The target is an AlpA family phage regulatory protein from Mesorhizobium, or possibly one domain of it: MAKVYGAMTNATISVPRCKYVVEEFALDIMGWTASQLRYAQDYNGFPLPVRGMSVLVLETDDIARWARSRQYQVVRHTIGGT

The starting antibody Fv, numbered sequentially along its heavy (H:) and light (L:) chains: VH: QVQLQQPGAELVKPGASVRLSCKASGYNFNIGYMYWVRQRPGQGLQSIGGINLYNDKKNFNERFKTKATLTVDKSSSIAYLQLNSLTSEDSAVYYCTRNIMLRPFLEIFYWGQGTLVTVSA VL: DIQMTQTTSSLSASLGDRVTISCRASQDIDGFLNWYQQKPDGTVKLLIYYTNNLYSGVSSRFSGSGSGTDYSLTIKNLEQEDIATYFCQQLFTPPPTFGGGTKLEIK

Predicted structure:
């Protein structure tokens, strides 16, 4: 069976409490491919990289807000905790 | 639920301009992507262009970059397509359409009833 | 702009048949492909989104498949109400673009 990216509908996602994540880490947070991230940004208002930063980063609060508006369950965590 | 409302018809003269409206309701206007499609008699669907309603970024099909202008009035939830320098080749039905992804693999789709534009001397 | 090609513009089939409609993209679109039905009265309905997801309220007689540049819509147990033109659409890169359509007729 083909792997279904983003198949975690009704999923709980865990968003780090830090202010920013690199854009690639958003793929891990959401369980998306790069193409699915771009689709969400192009068509459905998923956060764009913060303007004026030297690297492509997203605000984690924006990710959490977007996901709640799409009826994800959102949990916040501290990176590096066990 | 209430969808996309378009006027039924517009009659215009060659060389003129027309502004087509699309009134949206149901979900937050500022999420998703609004785009316009035309269909000439007996022909397929032609994408004109669209606008990301969150950040106002516009994308046009190359053929329509100079023919079409896209605007929105967010306070009234109305999208506009303006067509310039009309010729008989622009006579078509013009649809507005909207896709909203609530989450992966859960889409909400809206398609307007279309506005028939007739360009006649 | 990504070009979408439906090489079959018209297809004739009998009631109860299984039909397959093909669509090819000018580049890899990573499964961002929708299928639409347009009835003779001009009404457009979404059938399938993201290659193979059935839209809410659409008959399970419709299914989608494909990857990369090549995609298909399959209609099984063809019914009279299926007389329509079928369009594919890519959503990989804005603006979304459509194939030329395949008109399905009952013989």
């Amino acid at each position: 069976m083909a792997k279904v990216y983003g198949a975690m509908t009704n999923a709980t996602i865990s968003v780090p409490r830090c202010k920013y994540v690199v854009e690639e880490f958003a793929l891990d947070i959401m369980g998306w491919t790069a193409s699915q991230l771009r689709y969400a940004q192009d068509y459905n208002g998923f956060p764009l990289p913060v303007r004026g930063m030297s690297v492509l980063v997203l605000e984690t609060d924006d990710i959490a807000r977007w996901a709640r508006s799409r009826q994800y369950q959102v949990v916040r965590h501290t990176i590096g905790g066990t | 639920q209430v969808q996309l409302q378009q006027p039924g018809a517009e009659l215009v003269k060659p060389g003129a301009s027309v502004r087509l409206s699309c009134k949206a309701s149901g979900y937050n206007f500022n999420i998703g992507y609004m785009y316009w499609v035309r269909q000439r008699p007996g022909q397929g669907l032609q994408s004109i262009g669209g606008i990301n309603l969150y950040n106002d970024k516009k994308n046009f099909n190359e053929r329509f970059k100079t023919k079409a202008t896209l605007t929105v009035d967010k306070s009234s939830s109305i999208a506009y397509l303006q067509l310039n320098s009309l010729t008989s080749e622009d006579s078509a039905v013009y649809y507005c359409t909207r896709n909203i992804m609530l989450r992966p693999f859960l889409e909400i789709f809206y398609w307007g009833q279309g506005t028939l534009v007739t360009v006649s001397a | 702009d990504i070009q979408m090609t439906q090489t079959t513009s018209s297809l004739s089939a009998s009631l109860g048949d299984r039909v397959t409609i093909s669509c090819r993209a000018s580049q890899d679109i990573d499964g961002f492909l929708n299928w639409y039905q347009q009835k003779p009265d001009g009404t457009v309905k979404l059938l399938i989104y993201y290659t193979n997801n059935l839209y809410s309220g659409v008959s399970s007689r419709f299914s989608g498949s494909g990857s990369g540049t090549d995609y298909s819509l399959t209609i099984k147990n063809l019914e009279q109400e299926d007389i329509a033109t079928y369009f594919c659409q890519q959503l990989f890169t804005p603006p979304p673009t459509f194939g030329g359509g395949t008109k399905l007729e009952i013989k």

All structures and binding effects described here were computed, and none was observed in an experiment.

## L:Phe32His

The first mutant, L:Phe32His in CDR-L1, scored far below the starting design, which served as the template. Phenylalanine had rested against the target's Ser35, Gln36 and Tyr39 (target residues carry no prefix). With the smaller, more polar histidine, the complex could not be modelled reliably, leaving the cause unclear.

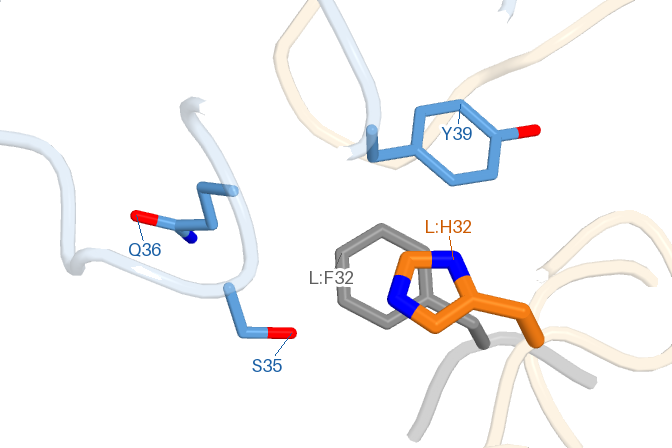
L:Phe32His beside Ser35, Gln36 and Tyr39, with the old side chain gray, the new one orange and target residues blue. These views use one predicted model apiece and draw its polar contacts as dashes; a bond that most other predictions lack is treated as absent in the text.

## H:Asn52His

H:Asn52His in CDR-H2 was predicted to diminish binding sharply. The asparagine had hydrogen-bonded to the backbone of Gln41 and Asp42, while the mutant had no dependable binding mode. A bulkier ring may fit poorly so close to the target's main chain.

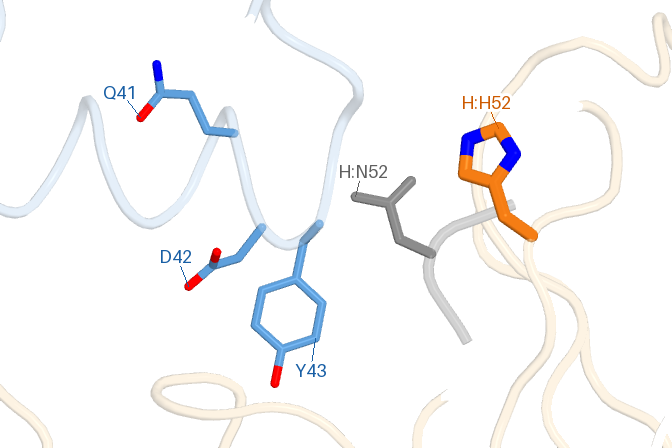
H:Asn52His with Gln41, Asp42 and Tyr43.

## L:Phe92Lys

With L:Phe92Lys in CDR-L3, computed binding went down steeply. The phenylalanine had only grazed Ser35 and Asp42, and the mutant's placement was uncertain. Such faint contacts did not explain so large a loss.

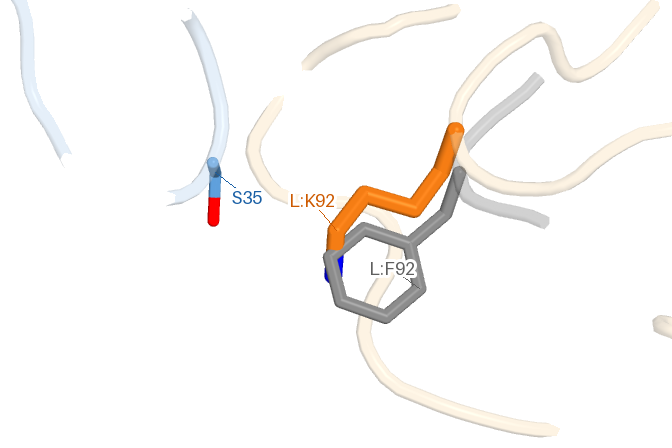
L:Phe92Lys near Ser35.

## H:Glu107Gln

H:Glu107Gln in CDR-H3 scored far below the template. Glutamate had formed a hydrogen bond with Tyr39, and no trustworthy complex emerged with glutamine. The two side chains are nearly the same shape, so the charge probably mattered, perhaps because a carboxylate accepts a tyrosine's hydrogen bond more strongly than an amide does.

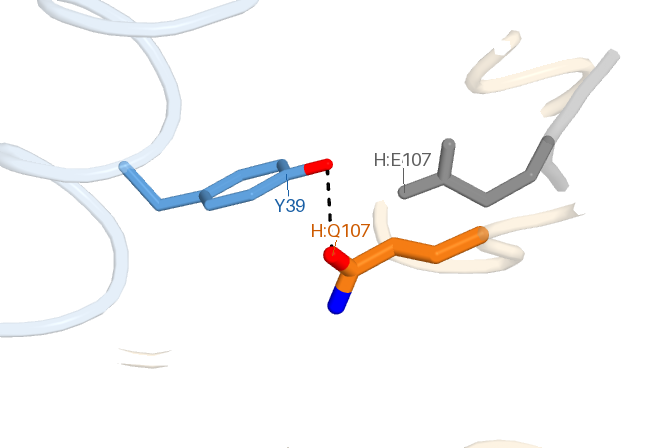
H:Glu107Gln and Tyr39.

## H:Phe105Asn

H:Phe105Asn, also in CDR-H3, was predicted to boost binding and became the template. Phenylalanine had lain against Tyr5, Gly6 and Ala7 near the target's N-terminus, whereas asparagine made no lasting contact. Elsewhere, L:Phe92 gained contact with Arg38, and L:Leu91 lost contact with Tyr39. Releasing the N-terminal segment may have let the antibody settle better against the helix bearing Arg38.

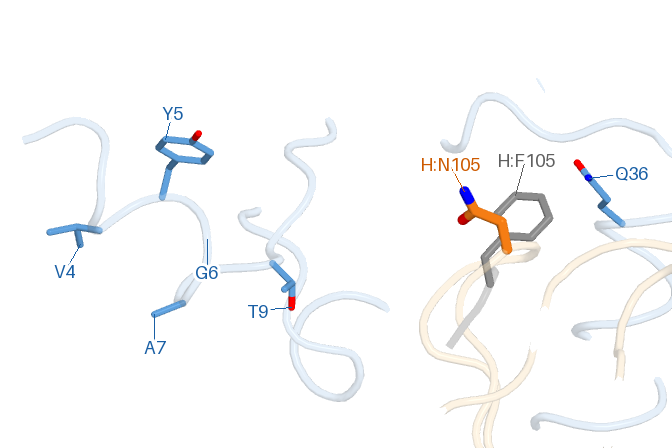
H:Phe105Asn with Val4, Tyr5, Gly6, Ala7, Thr9 and Gln36.

## L:Pro94Lys

Computed binding fell a long way with L:Pro94Lys in CDR-L3. Like the proline, lysine touched Asp42 and Tyr43, and it added a salt bridge to Asp42. However, the antibody shifted on the target. H:Asn99 gained a hydrogen bond to Tyr39 and the L:Thr93 backbone gained one to Tyr43, but H:Asn52 lost its bonds to the Gln41 and Asp42 backbone, and H:Tyr54 left Gly45. The new charge pair apparently could not make up for dislodging CDR-H2 or losing proline's rigidity.

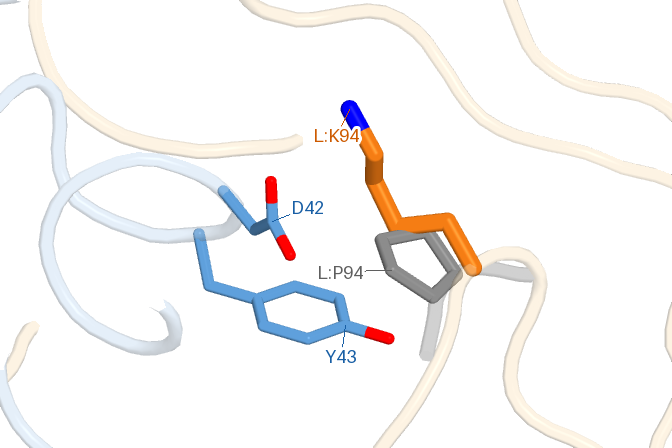
L:Pro94Lys with Asp42 and Tyr43.

## H:Arg103Asn

The CDR-H3 mutant H:Arg103Asn scored far below the template. Arginine had hydrogen-bonded to the backbone of Arg70, and with asparagine the arrangement of the complex was doubtful. Asparagine can donate hydrogen bonds too, but it may have lacked the reach.

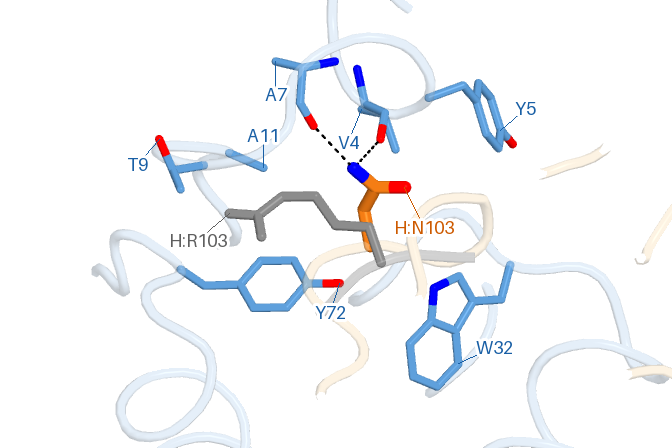
H:Arg103Asn with Val4, Tyr5, Ala7, Thr9, Ala11, Trp32 and Tyr72.

## L:Phe32Tyr

L:Phe32Tyr was predicted to diminish binding greatly. It added just a hydroxyl to the ring that met Ser35, Gln36 and Tyr39, yet no reliable structure resulted. As with histidine, a ring bearing a polar group may have been hard to accommodate here.

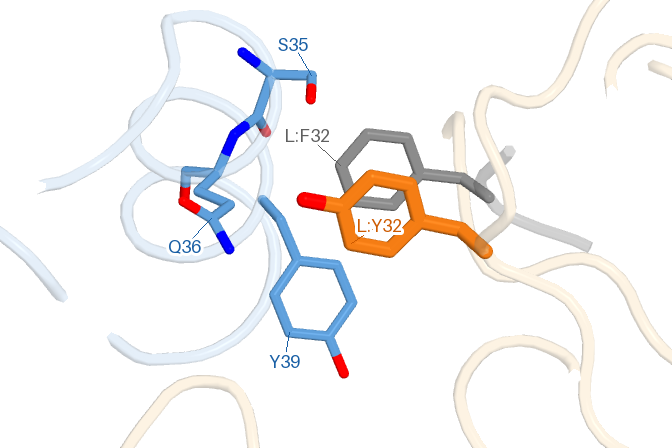
L:Phe32Tyr beside Ser35, Gln36 and Tyr39.

## H:Arg103Thr

With H:Arg103Thr, computed binding went far down. The mutant could not be placed with confidence. Short, branched threonine seems ill suited to reproducing arginine's bond to the Arg70 backbone.

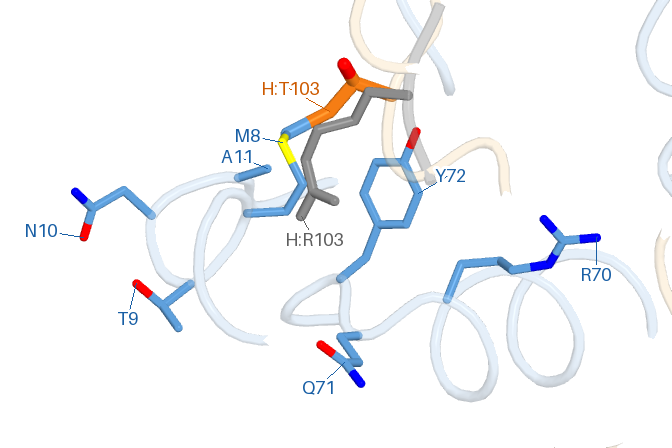
H:Arg103Thr with target residues Met8 to Ala11 and Arg70 to Tyr72.

## H:Arg103Tyr

H:Arg103Tyr also scored far below the template. Tyrosine is large and can donate a hydrogen bond, but it gave no credible complex in which to look for the Arg70 bond. Size alone did not seem enough, which pointed to arginine's flexibility or positive charge.

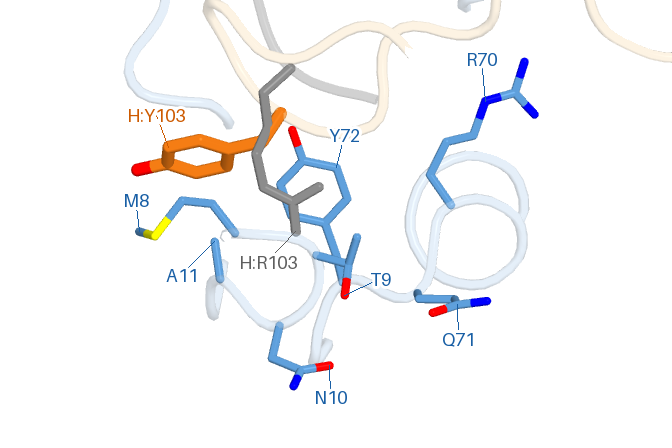
H:Arg103Tyr with target residues Met8 to Ala11 and Arg70 to Tyr72.

## H:Tyr33Lys

A large drop in computed binding followed H:Tyr33Lys in CDR-H1. In the starting complex, this tyrosine had nestled against Tyr43 and shared a backbone-to-backbone hydrogen bond with it. The mutant's binding mode was unresolved. Lysine retains the backbone groups, so the likelier problem was exchanging a flat aromatic surface for a flexible, charged chain.

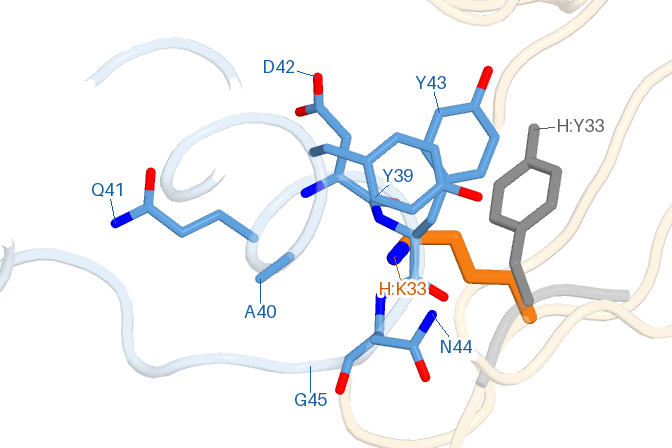
H:Tyr33Lys laid onto the template's pose, with target residues Tyr39 to Gly45.

## H:Tyr54Asp

H:Tyr54Asp in CDR-H2 scored above the template and replaced it. Tyrosine had leaned on Gly45; aspartate touched both Asn44 and Gly45 and formed a salt bridge with Arg70. H:Asn52 moved its hydrogen bonding from the backbone of Gln41 and Asp42 to that of Tyr43. H:Arg103 also gained contact with Tyr72, and the L:Thr93 backbone bonded to Tyr43. A short acidic side chain plausibly suited this spot because it could pair with Arg70 while keeping CDR-H2 engaged.

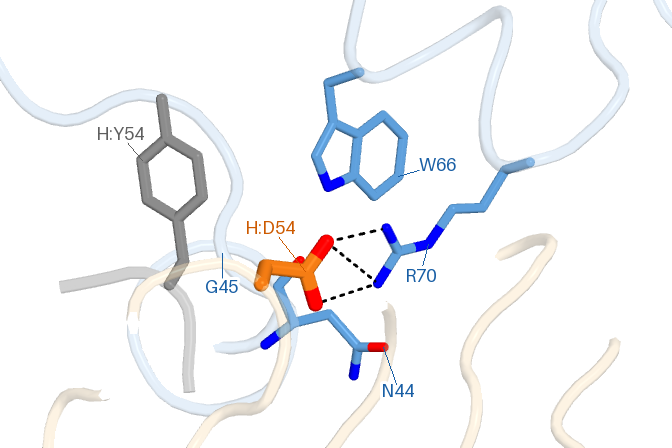
H:Tyr54Asp with Asn44, Gly45, Trp66 and Arg70.

## H:Leu102Phe

Computed binding went up with H:Leu102Phe in CDR-H3, and this mutation was carried forward. Phenylalanine kept leucine's contact with Arg70 and its backbone hydrogen bond to Tyr72, and it also reached Gln71. The broader ring probably covered more of this surface without disturbing the loop.

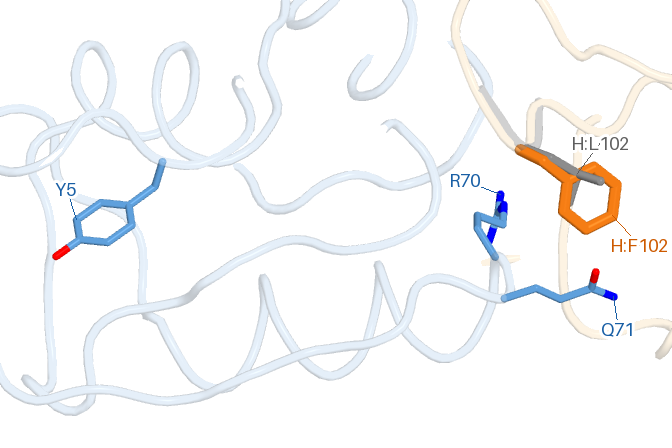
H:Leu102Phe with Tyr5, Arg70 and Gln71.

## L:Pro96Val

L:Pro96Val in CDR-L3 scored about level with the template, which was retained. Valine sat against Tyr43 as proline had, although the L:Leu91 backbone lost its hydrogen bond to that residue. Either small nonpolar side chain seemed adequate here.

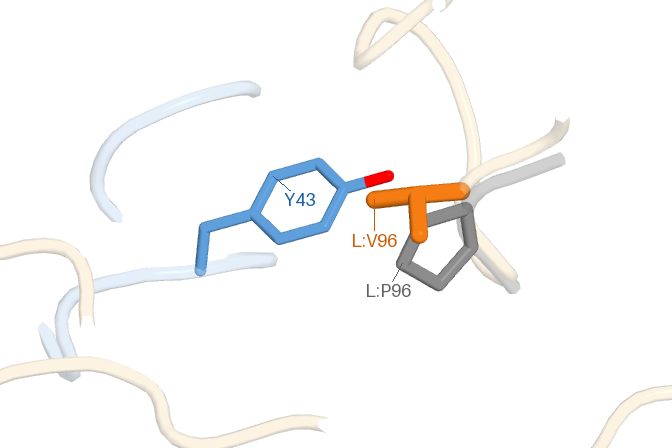
L:Pro96Val and Tyr43.

## L:Phe32Ile

L:Phe32Ile was predicted to diminish binding. Isoleucine preserved the contacts that phenylalanine now made with Ser35 and Tyr39, but the heavy chain's contacts changed. H:Asn52 traded its Tyr43 backbone bond for one to Asp42 and lost touch with Asn44, which H:Met101 picked up. H:Arg103 gained a backbone-to-backbone bond with Arg70, while H:Phe102 lost its bond to Tyr72. The cost may have come from this rearrangement across the interface.

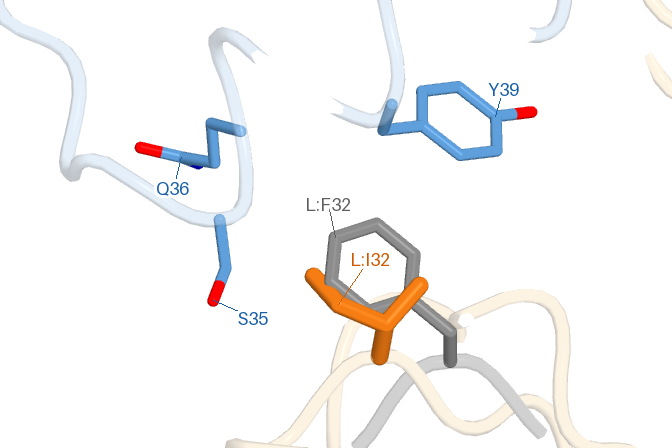
L:Phe32Ile beside Ser35, Gln36 and Tyr39.

## H:Arg103Glu

With H:Arg103Glu, computed binding went down. Arginine had bonded to the backbone of Arg70 and Gln71 and rested against Tyr72. Glutamate instead touched and hydrogen-bonded to Thr9, and H:Phe102 lost contact with Gln71. A carboxylate cannot donate hydrogen bonds to backbone carbonyls, which may explain why it found another partner. The loss was milder than with the earlier replacements, though the template had changed in between.

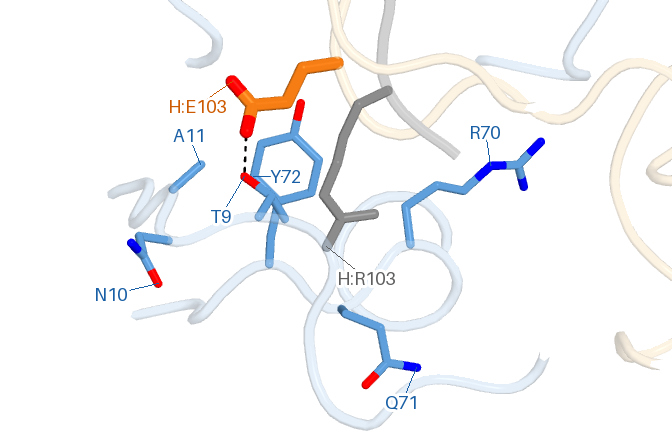
H:Arg103Glu with target residues Thr9 to Ala11 and Arg70 to Tyr72.

## L:Phe32Ser

L:Phe32Ser left computed binding essentially unchanged, and the template stayed. Where phenylalanine had met Ser35 and Tyr39, serine only brushed Tyr39. The ring's contacts therefore looked dispensable, at least in this template. Histidine, tyrosine and isoleucine may have introduced awkward shapes or polar groups that serine was small enough to avoid, though the contacts alone did not establish this.

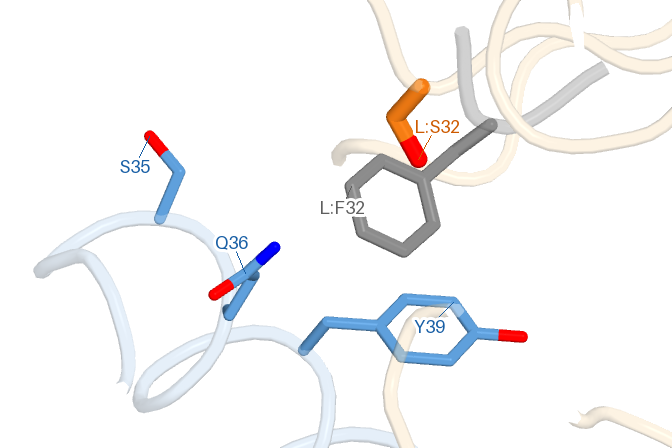
L:Phe32Ser beside Ser35, Gln36 and Tyr39.

## The final design

The best design combined H:Phe105Asn, H:Tyr54Asp and H:Leu102Phe. It scored far above the start, with a confidently predicted interface.

Its sequence was: VH: QVQLQQPGAELVKPGASVRLSCKASGYNFNIGYMYWVRQRPGQGLQSIGGINLDNDKKNFNERFKTKATLTVDKSSSIAYLQLNSLTSEDSAVYYCTRNIMFRPNLEIFYWGQGTLVTVSA VL: DIQMTQTTSSLSASLGDRVTISCRASQDIDGFLNWYQQKPDGTVKLLIYYTNNLYSGVSSRFSGSGSGTDYSLTIKNLEQEDIATYFCQQLFTPPPTFGGGTKLEIK

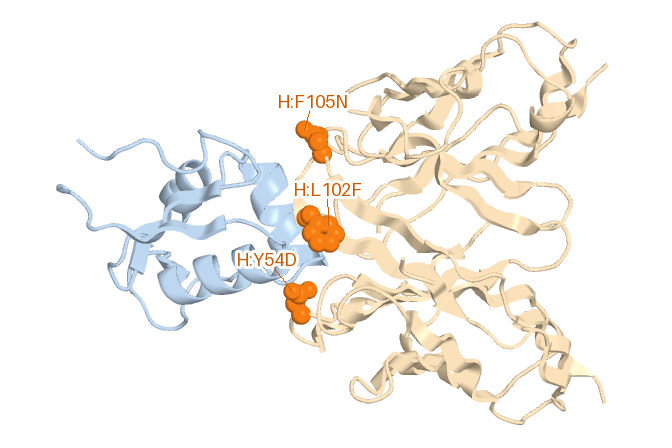
The final complex, with the target pale blue, the antibody pale orange and the side chains that differ from the start as orange spheres.

## What the predictions favor

The modelled interface centered on the target's Tyr39, Tyr43 and Arg70. Around Tyr43, the predictions favored an aromatic at H:33, proline at L:94 and a small nonpolar residue at L:96, with a compact asparagine at H:52 bonding to the target backbone. Tyr39 was best served by an acidic partner at H:107. H:Met101 also lay against Tyr39, along with Trp32, Ala40 and Trp66, but was never varied.

Around Arg70, the preferred residues were aspartate at H:54 for the salt bridge, phenylalanine at H:102 for coverage, and arginine at H:103 for hydrogen bonds to the backbone. Phenylalanine at L:92 remained beside Arg38. Asparagine did better than phenylalanine at H:105 despite giving up the N-terminal contacts, and L:32 accepted either phenylalanine or serine.

The predictions argued against lysine at H:33, L:92 or L:94, histidine at H:52, and histidine, tyrosine or isoleucine at L:32. They also disfavored removing the charge at H:107 and every tested replacement of H:Arg103. A new salt bridge was favored where the neighboring loops kept their hold on the target, but not where the antibody shifted and CDR-H2 lost its grip.